Student: The target is a bacterial DUF86 domain-containing protein: MKKREYADYIQDILDAIDSIENFVKDVSLDNFKEDRKTHFAVIRAFEIIGEAANNAYNGLKDKYPQIPWRQMVTMRNKIIHEYFGVDLESVWNTIEQDLPELKSHMLKLKAELTAEEQ

The starting nanobody, numbered sequentially, is: QVQLVESGGGLVQAGGSLRLSCAASGFTSFPYELAWYRQAPGKEREWVAAIETLISDIKYADSVKGRFTISRDNAKNTVYLQMNSLKPEDTAVYYCYVEADGEYWGQGTQVTVSA

Modelled complex:
Amino acid sequence: MKKREYADYIQDILDAIDSIENFVKDVSLDNFKEDRKTHFAVIRAFEIIGEAANNAYNGLKDKYPQIPWRQMVTMRNKIIHEYFGVDLESVWNTIEQDLPELKSHMLKLKAELTAEEQ
Amino acid sequence: QVQLVESGGGLVQAGGSLRLSCAASGFTSFPYELAWYRQAPGKEREWVAAIETLISDIKYADSVKGRFTISRDNAKNTVYLQMNSLKPEDTAVYYCYVEADGEYWGQGTQVTVSA
């Protein structure tokens, strides 16, 4: 059964988002720009999101077209390919402007996947 | 129902500025791309600027680079186009565009730049 595996991938995404939120809690953009350890942690969490989305994509994309599957996978490729060229303000804007809505979509999807198993 | 409503167009003299807004409502899907297009009389609709979501990748048509700035405010579900140093050739109907689970267009707002 593939549905339990998909729910695990969605949980991996949720856990990575929670980690990013914790890493930047009470952090300003200026402090974020100067904190290389936090950069690495945030970038790794985005890679986890993209990898989990890539593993879930083929099984879920047709039923859940409202989920930004392409962009989550593309985000990973941009980060991996352009690590030293990544604009930290763009990373920060993603955390502030996109992650809250992404988290809402992931929570809803996780709930639907769990309900269907029962 | 998804709606995109542009505002902020009008008549301005060359060298002036305008700020366009596009208010989005009714979305239940995550947007992939937010963009502005324009169409001058007798011409085909052309791309002006875009924001890709999730690690925002902002791009501009060569004709507007350095003069126009695209931005967004997710709290208001609004996309902006700040247009500076306007030229008569910028005269067009400007359309808001969103790609999500499909393609969505606004009805457009007129920008007229006089010499």

Tutor: Every structure and verdict here is a prediction about the interface, with no experiment behind it.

Student: Round 1 swaps L54R in the binder's CDR2, where leucine rests against target P68, Q71, M75 and D98, its backbone hydrogen-bonding to D98. What happens?

Tutor: It ranks far worse, with no reliable binding pose. Despite the nearby aspartate, a long, charged side chain probably suits this partly greasy site poorly.

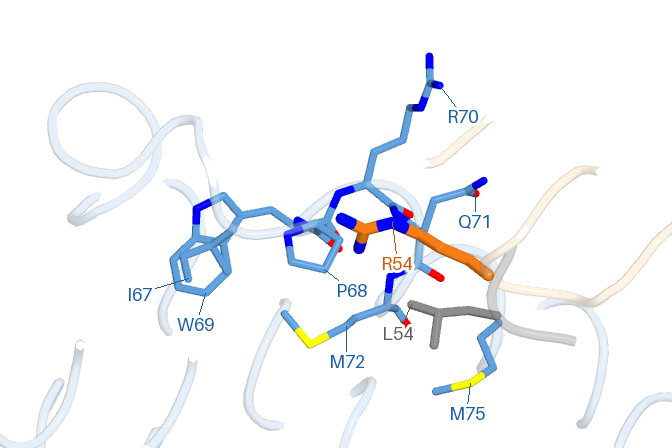
L54R near target P68, Q71 and M75, with the old side chain gray, the new one orange and target residues blue. Only one of the repeated predictions is pictured each time, with dashes for its possible hydrogen bonds; the text counts only contacts that most of the models share.

Student: Round 2 combines E52Y and I55D in CDR2 with D101S in CDR3. E52 grazes target Q71 and K78, I55 leans on target M75, and D101 has no lasting contact.

Tutor: This scores far below the start and cannot be placed convincingly. A charge against methionine is a plausible culprit, but the swaps are not separated.

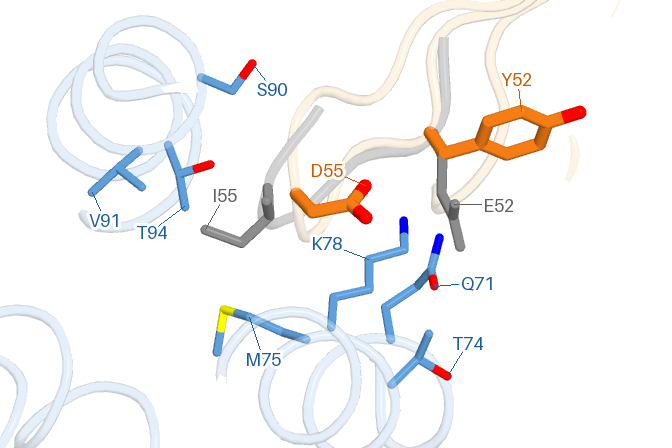
I55D and E52Y near target Q71, M75 and K78.

Student: Round 3 tries L54F at the leucine lying against target P68 and M75.

Tutor: It is a poorer predicted binder. The ring keeps target Q71, M75 and D98 and reaches T94 and L102, but loses P68 and the backbone hydrogen bond. Shape seems to matter as well as greasiness.

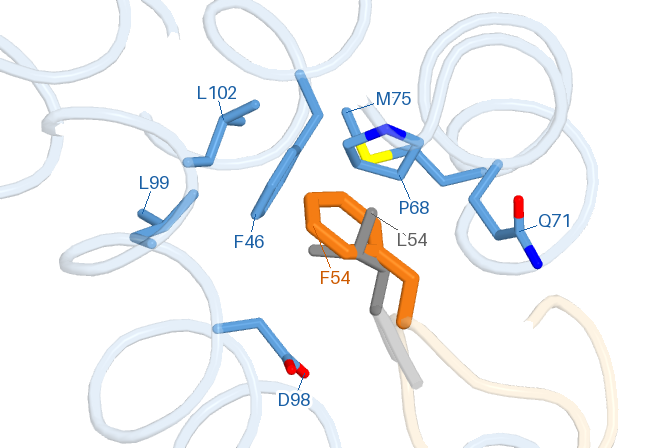
L54F among target P68, M75, D98 and L102.

Student: Round 4 is I55L, where isoleucine touches only target M75.

Tutor: It ranks better and becomes the running best. Leucine meets target F46, M75, I79 and V91, and its backbone hydrogen-bonds to T94. Binder T53 also gains a backbone bond to target Q71. Branching farther from the backbone probably lets leucine fit into this hydrophobic patch.

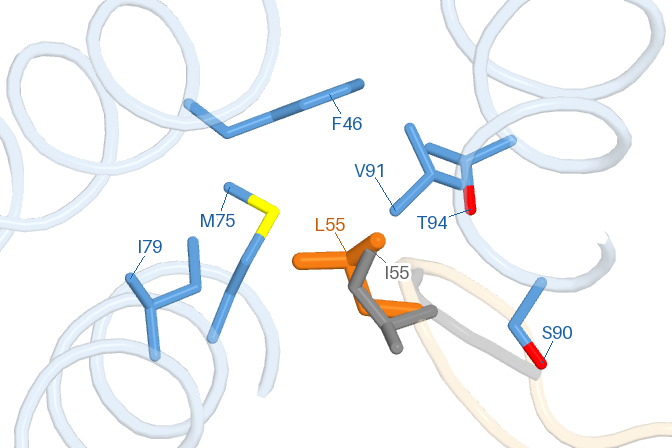
I55L with target F46, M75, I79 and V91.

Student: Round 5 brings L55T, S56G and D101G. L55 occupies that patch, neighbouring S56 brushes target Q71, K78 and S90, and D101 skims target P65.

Tutor: The trio ranks far worse, without a dependable pose. Small, polar threonine may leave the patch unfilled, though any of the swaps could contribute.

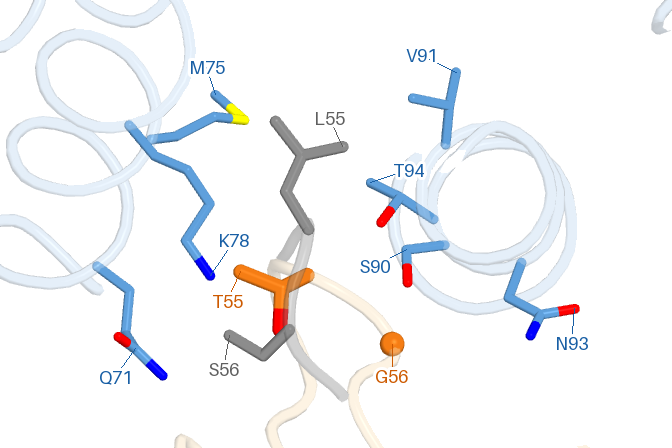
L55T and S56G near target M75, S90 and V91.

Student: Round 6 is Y32K in CDR1. The tyrosine lies on target P68 and Q71, with a backbone hydrogen bond to Q71.

Tutor: It scores about level, so the running best stands. Lysine retains only packing against Q71, while binder T53 loses its bond to Q71 and binder L55 leaves target F46. The contacts don't explain why this costs so little.

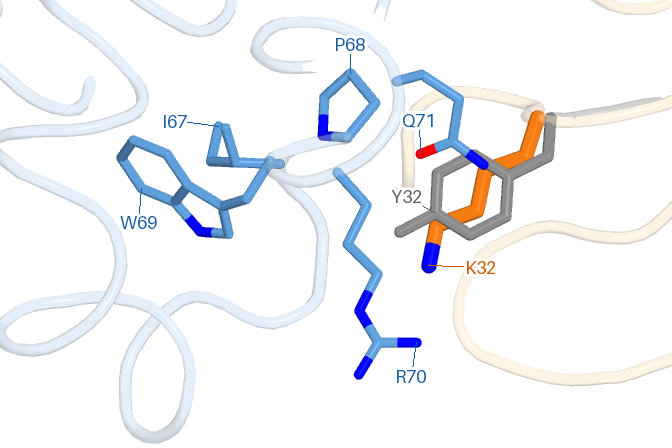
Y32K beside target P68 and Q71.

Student: Round 7 tries F30S. This CDR1 ring sits among target P68, D98, E101, L102 and H105, and its backbone pairs with that of Q66.

Tutor: The model is left without a credible pose, and the design falls far below the running best. Serine presumably cannot replace such a broad packing surface.

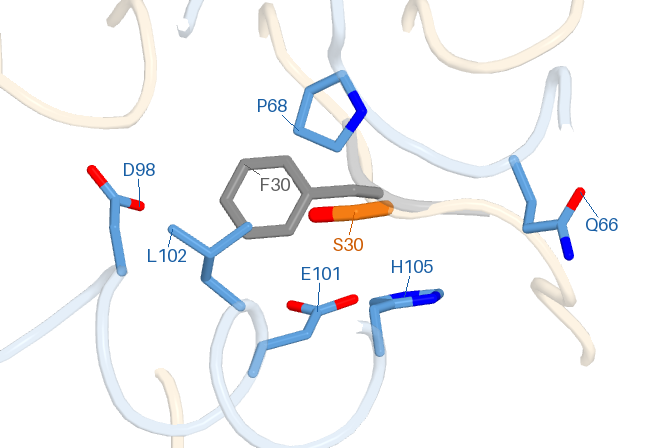
F30S near target P68, L102 and H105.

Student: What about S56P in round 8, at the serine brushing target Q71, K78 and S90?

Tutor: It is a far poorer predicted binder, with no settled pose. Proline restricts the backbone and removes its amide hydrogen, which may distort the loop carrying binder L54 and L55.

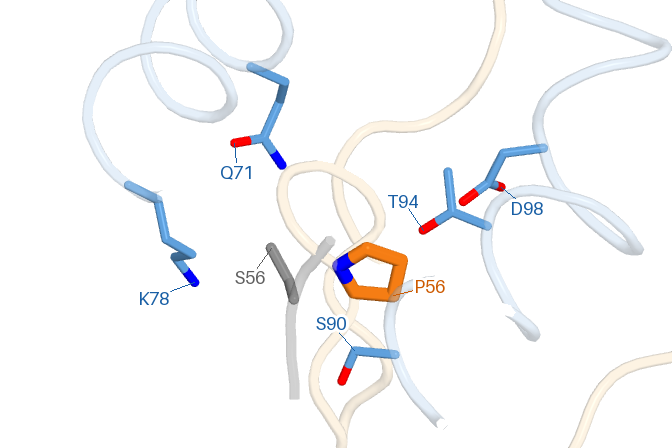
S56P near target Q71, K78 and S90.

Student: Round 9 is T53I in CDR2. Threonine touches target D98 and bonds to target Q71 through its backbone.

Tutor: It ranks worse. Isoleucine keeps D98 but loses the Q71 bond. Binder L55 trades target F46 for K78, binder S56 settles against target S90, and binder F30 and N74 each lose a contact. The extra bulk may shift the whole fit.

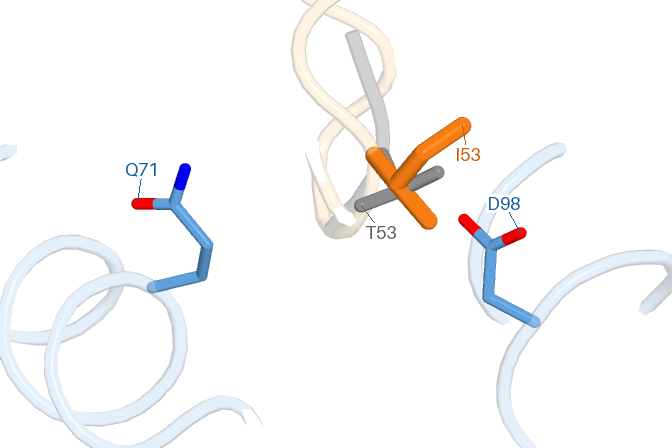
T53I with target Q71 and D98.

Student: Round 10 swaps S29L in CDR1, where serine rests on target Q66.

Tutor: Binding is predicted to be weaker. Leucine finds no stable partner. Although binder P31 now meets target P68, binder F30 loses its backbone bond and binder Y32 its packing. A small residue probably helps seat this loop.

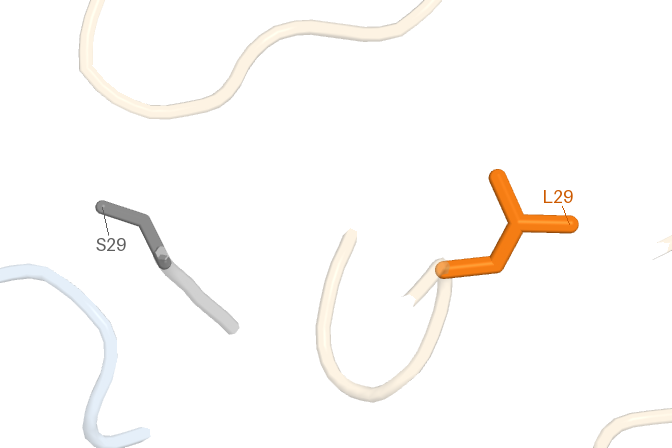
S29L, with no target residue close enough to be drawn.

Student: Round 11 joins S29N, L55F and S56E. The old residues touch target Q66, fill the hydrophobic patch and graze target S90, respectively.

Tutor: Together they rank far worse, and no trustworthy pose emerges. Crowding in CDR2 is possible, but no single swap can be blamed.

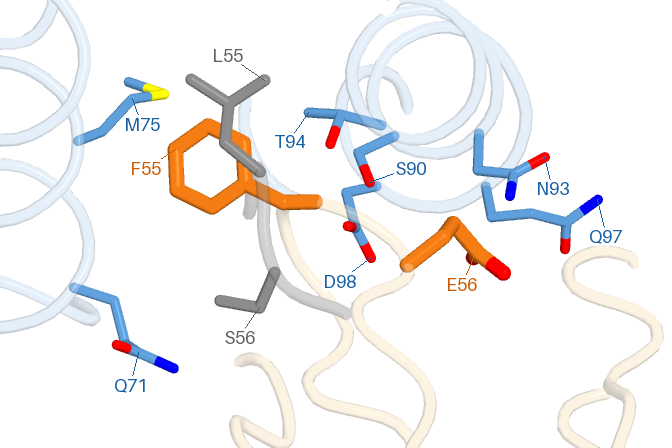
L55F and S56E near target M75, S90 and T94.

Student: Round 12 is D101L, at the binder aspartate that only skims target P65.

Tutor: It scores far below the running best and has no clear pose. So faint a contact doesn't explain that; perhaps aspartate supports the shape of CDR3.

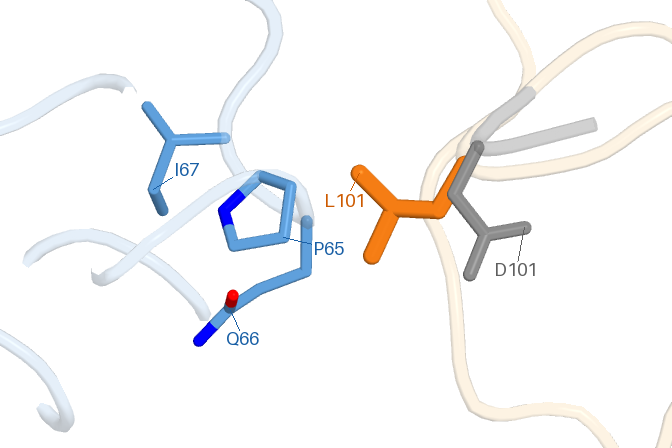
D101L near target P65, Q66 and I67.

Student: Round 13 takes S56G alone, removing the side chain that brushes target Q71, K78 and S90.

Tutor: This is predicted to bind more tightly and becomes the running best. Glycine's backbone hydrogen-bonds to target S90, and binder L55 adds packing on target T94. Flexibility likely lets the loop settle closer. It also points suspicion in round 5 toward the other two swaps.

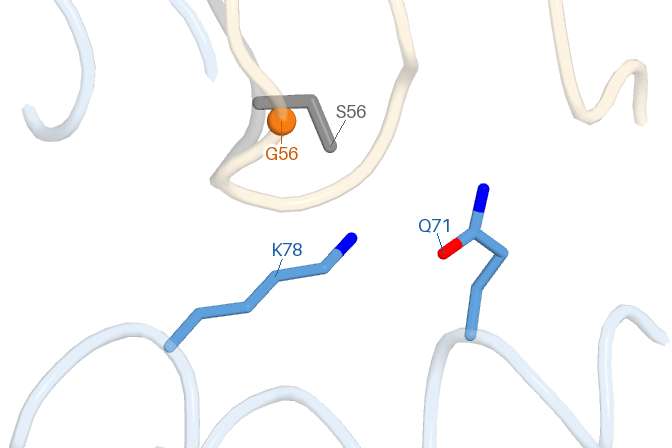
S56G with target Q71 and K78.

Student: Round 14 applies Y32K to this design, where tyrosine still contacts target P68 and Q71.

Tutor: This time it ranks far worse, lacking a reliable pose. The same swap was neutral alongside binder S56, so its effect appears to depend on context, in a way the contacts don't reveal.

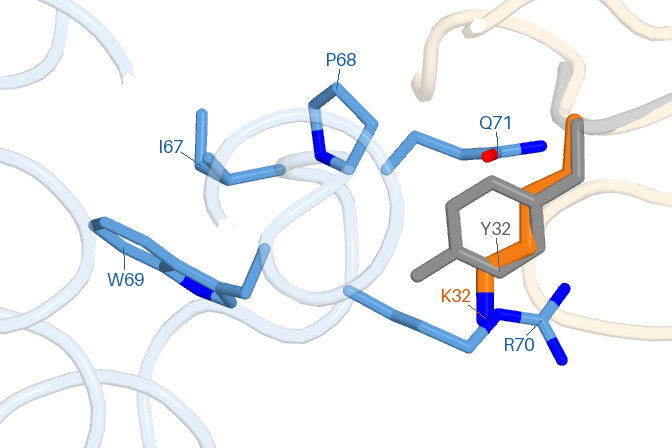
Y32K near target P68, W69 and Q71.

Student: Round 15 combines P31K and Y32K in CDR1 with D57E in CDR2. P31 grazes target E101, Y32 lies on target P68 and Q71, and D57 has no regular partner.

Tutor: It is a better predicted binder, and all three swaps enter the running best. K31 makes a salt bridge and a backbone hydrogen bond with target E101. K32 preserves tyrosine's contacts, E57 stays free, and binder T53 packs against target D98. The new charge pair is an appealing explanation, but K31 is never tested alone.

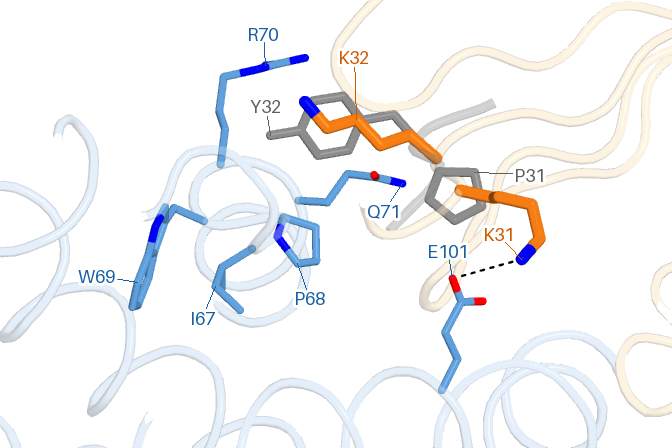
Y32K and P31K with target P68, Q71 and E101.

Student: Round 16 makes F30K, L54W and L55S, replacing the residues that cover target L102, P68 and F46, among others.

Tutor: It ranks far worse, with no convincing placement. Adding charge, bulk and polarity at three packing sites probably disrupts the fit, though their shares are unknown.

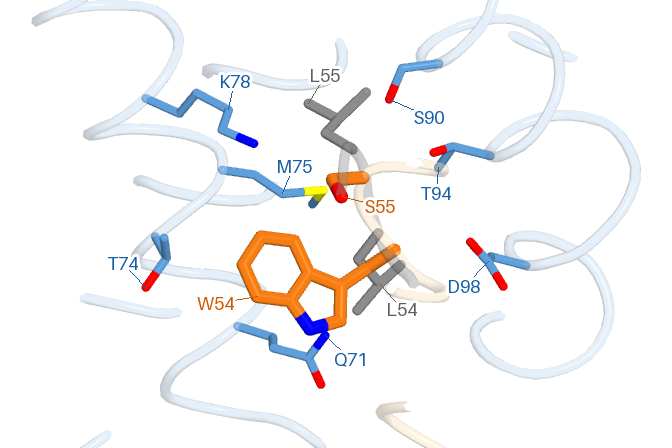
L54W and L55S near target M75, T94 and D98.

Student: Round 17 is F30D, at the ring amid target P68, D98, E101, L102 and H105.

Tutor: Again no pose holds up, and it scores far below the running best. Like serine, aspartate gives up the ring's surface, and target D98 and E101 may also repel it.

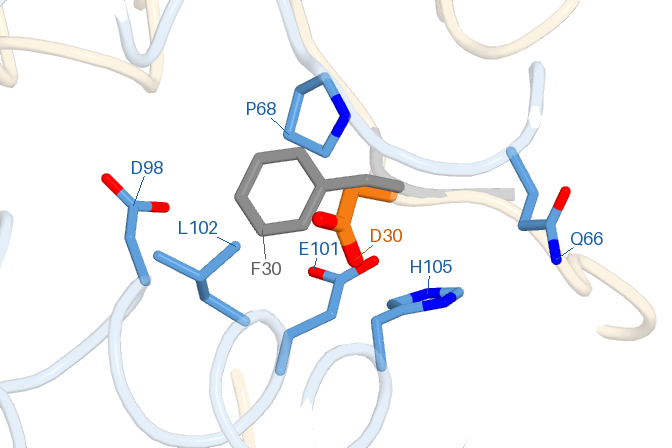
F30D near target D98, E101 and H105.

Student: Round 18 tries F30L, L54F and L55Q, at the positions contacting target H105, M75 and V91, among others.

Tutor: The result is a far poorer predicted binder whose pose is unresolved. L54F already hurt alone, and glutamine probably suits the hydrophobic patch badly. Whether leucine could serve at 30 remains open.

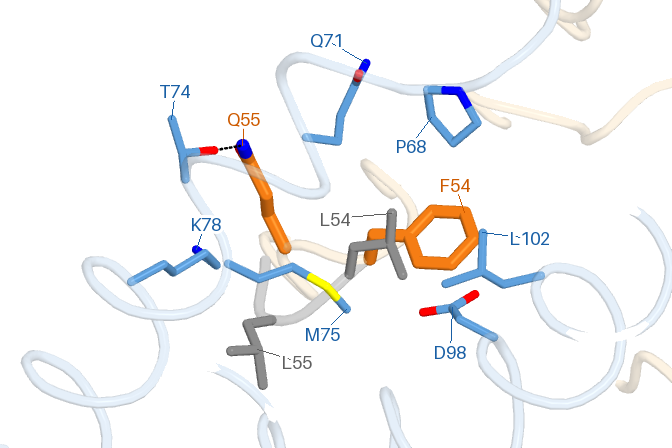
L54F and L55Q near target P68, M75 and L102.

Student: Round 19 is G56S, where glycine's backbone bonds to target S90.

Tutor: It ranks worse. Serine only grazes S90, and binder K32 and T53 lose their hydrogen bonds to target Q71. This agrees with round 13: glycine seems to help seat residues beyond itself.

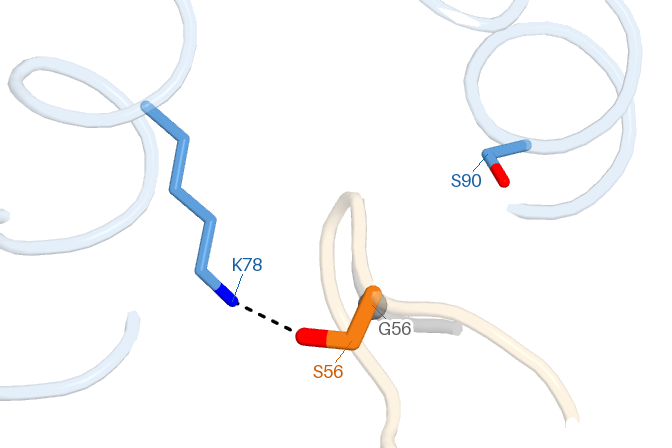
G56S with target K78 and S90.

Student: Which design comes out best overall?

Tutor: The one from round 15, carrying P31K, Y32K, I55L, S56G and D57E. It ranks far better than the start, with a confidently predicted interface: QVQLVESGGGLVQAGGSLRLSCAASGFTSFKKELAWYRQAPGKEREWVAAIETLLGEIKYADSVKGRFTISRDNAKNTVYLQMNSLKPEDTAVYYCYVEADGEYWGQGTQVTVSA

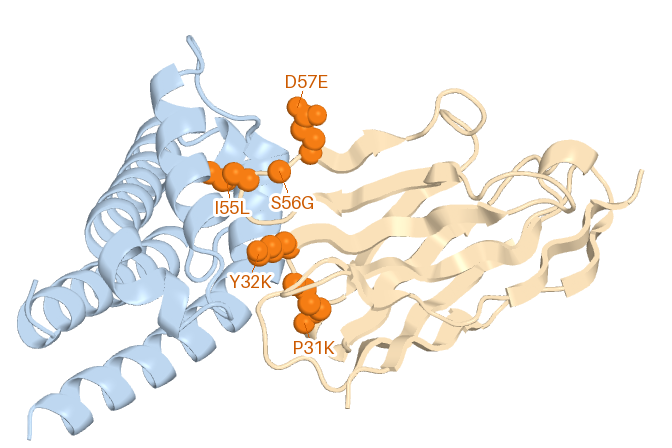
The final complex, with the target pale blue, the binder pale orange and side chains that differ from the start as orange spheres.

Student: So what does this target want from a binder?

Tutor: The predictions favor three well-fitted hydrophobic side chains: binder F30 against target P68, L102 and H105, binder L54 against target P68 and M75, and binder L55 in the patch of target F46, M75, I79 and V91. Around them, they prefer small S29, polar T53 bonding to target Q71, and flexible G56 beside target S90.

Binder K31 pairs with target E101, though its benefit is seen only together with K32 and E57. Framework R72 forms a salt bridge with target D98 and framework N74 hydrogen-bonds to target Q97, but neither is varied.

The predictions disfavor small or charged residues at 30, arginine or a ring at 54, greasy bulk at 29 or 53, proline at 56 and leucine in place of binder D101. Polar residues at 55 fare badly too, though only tried in combinations, and lysine at 32 is risky without its accompanying swaps.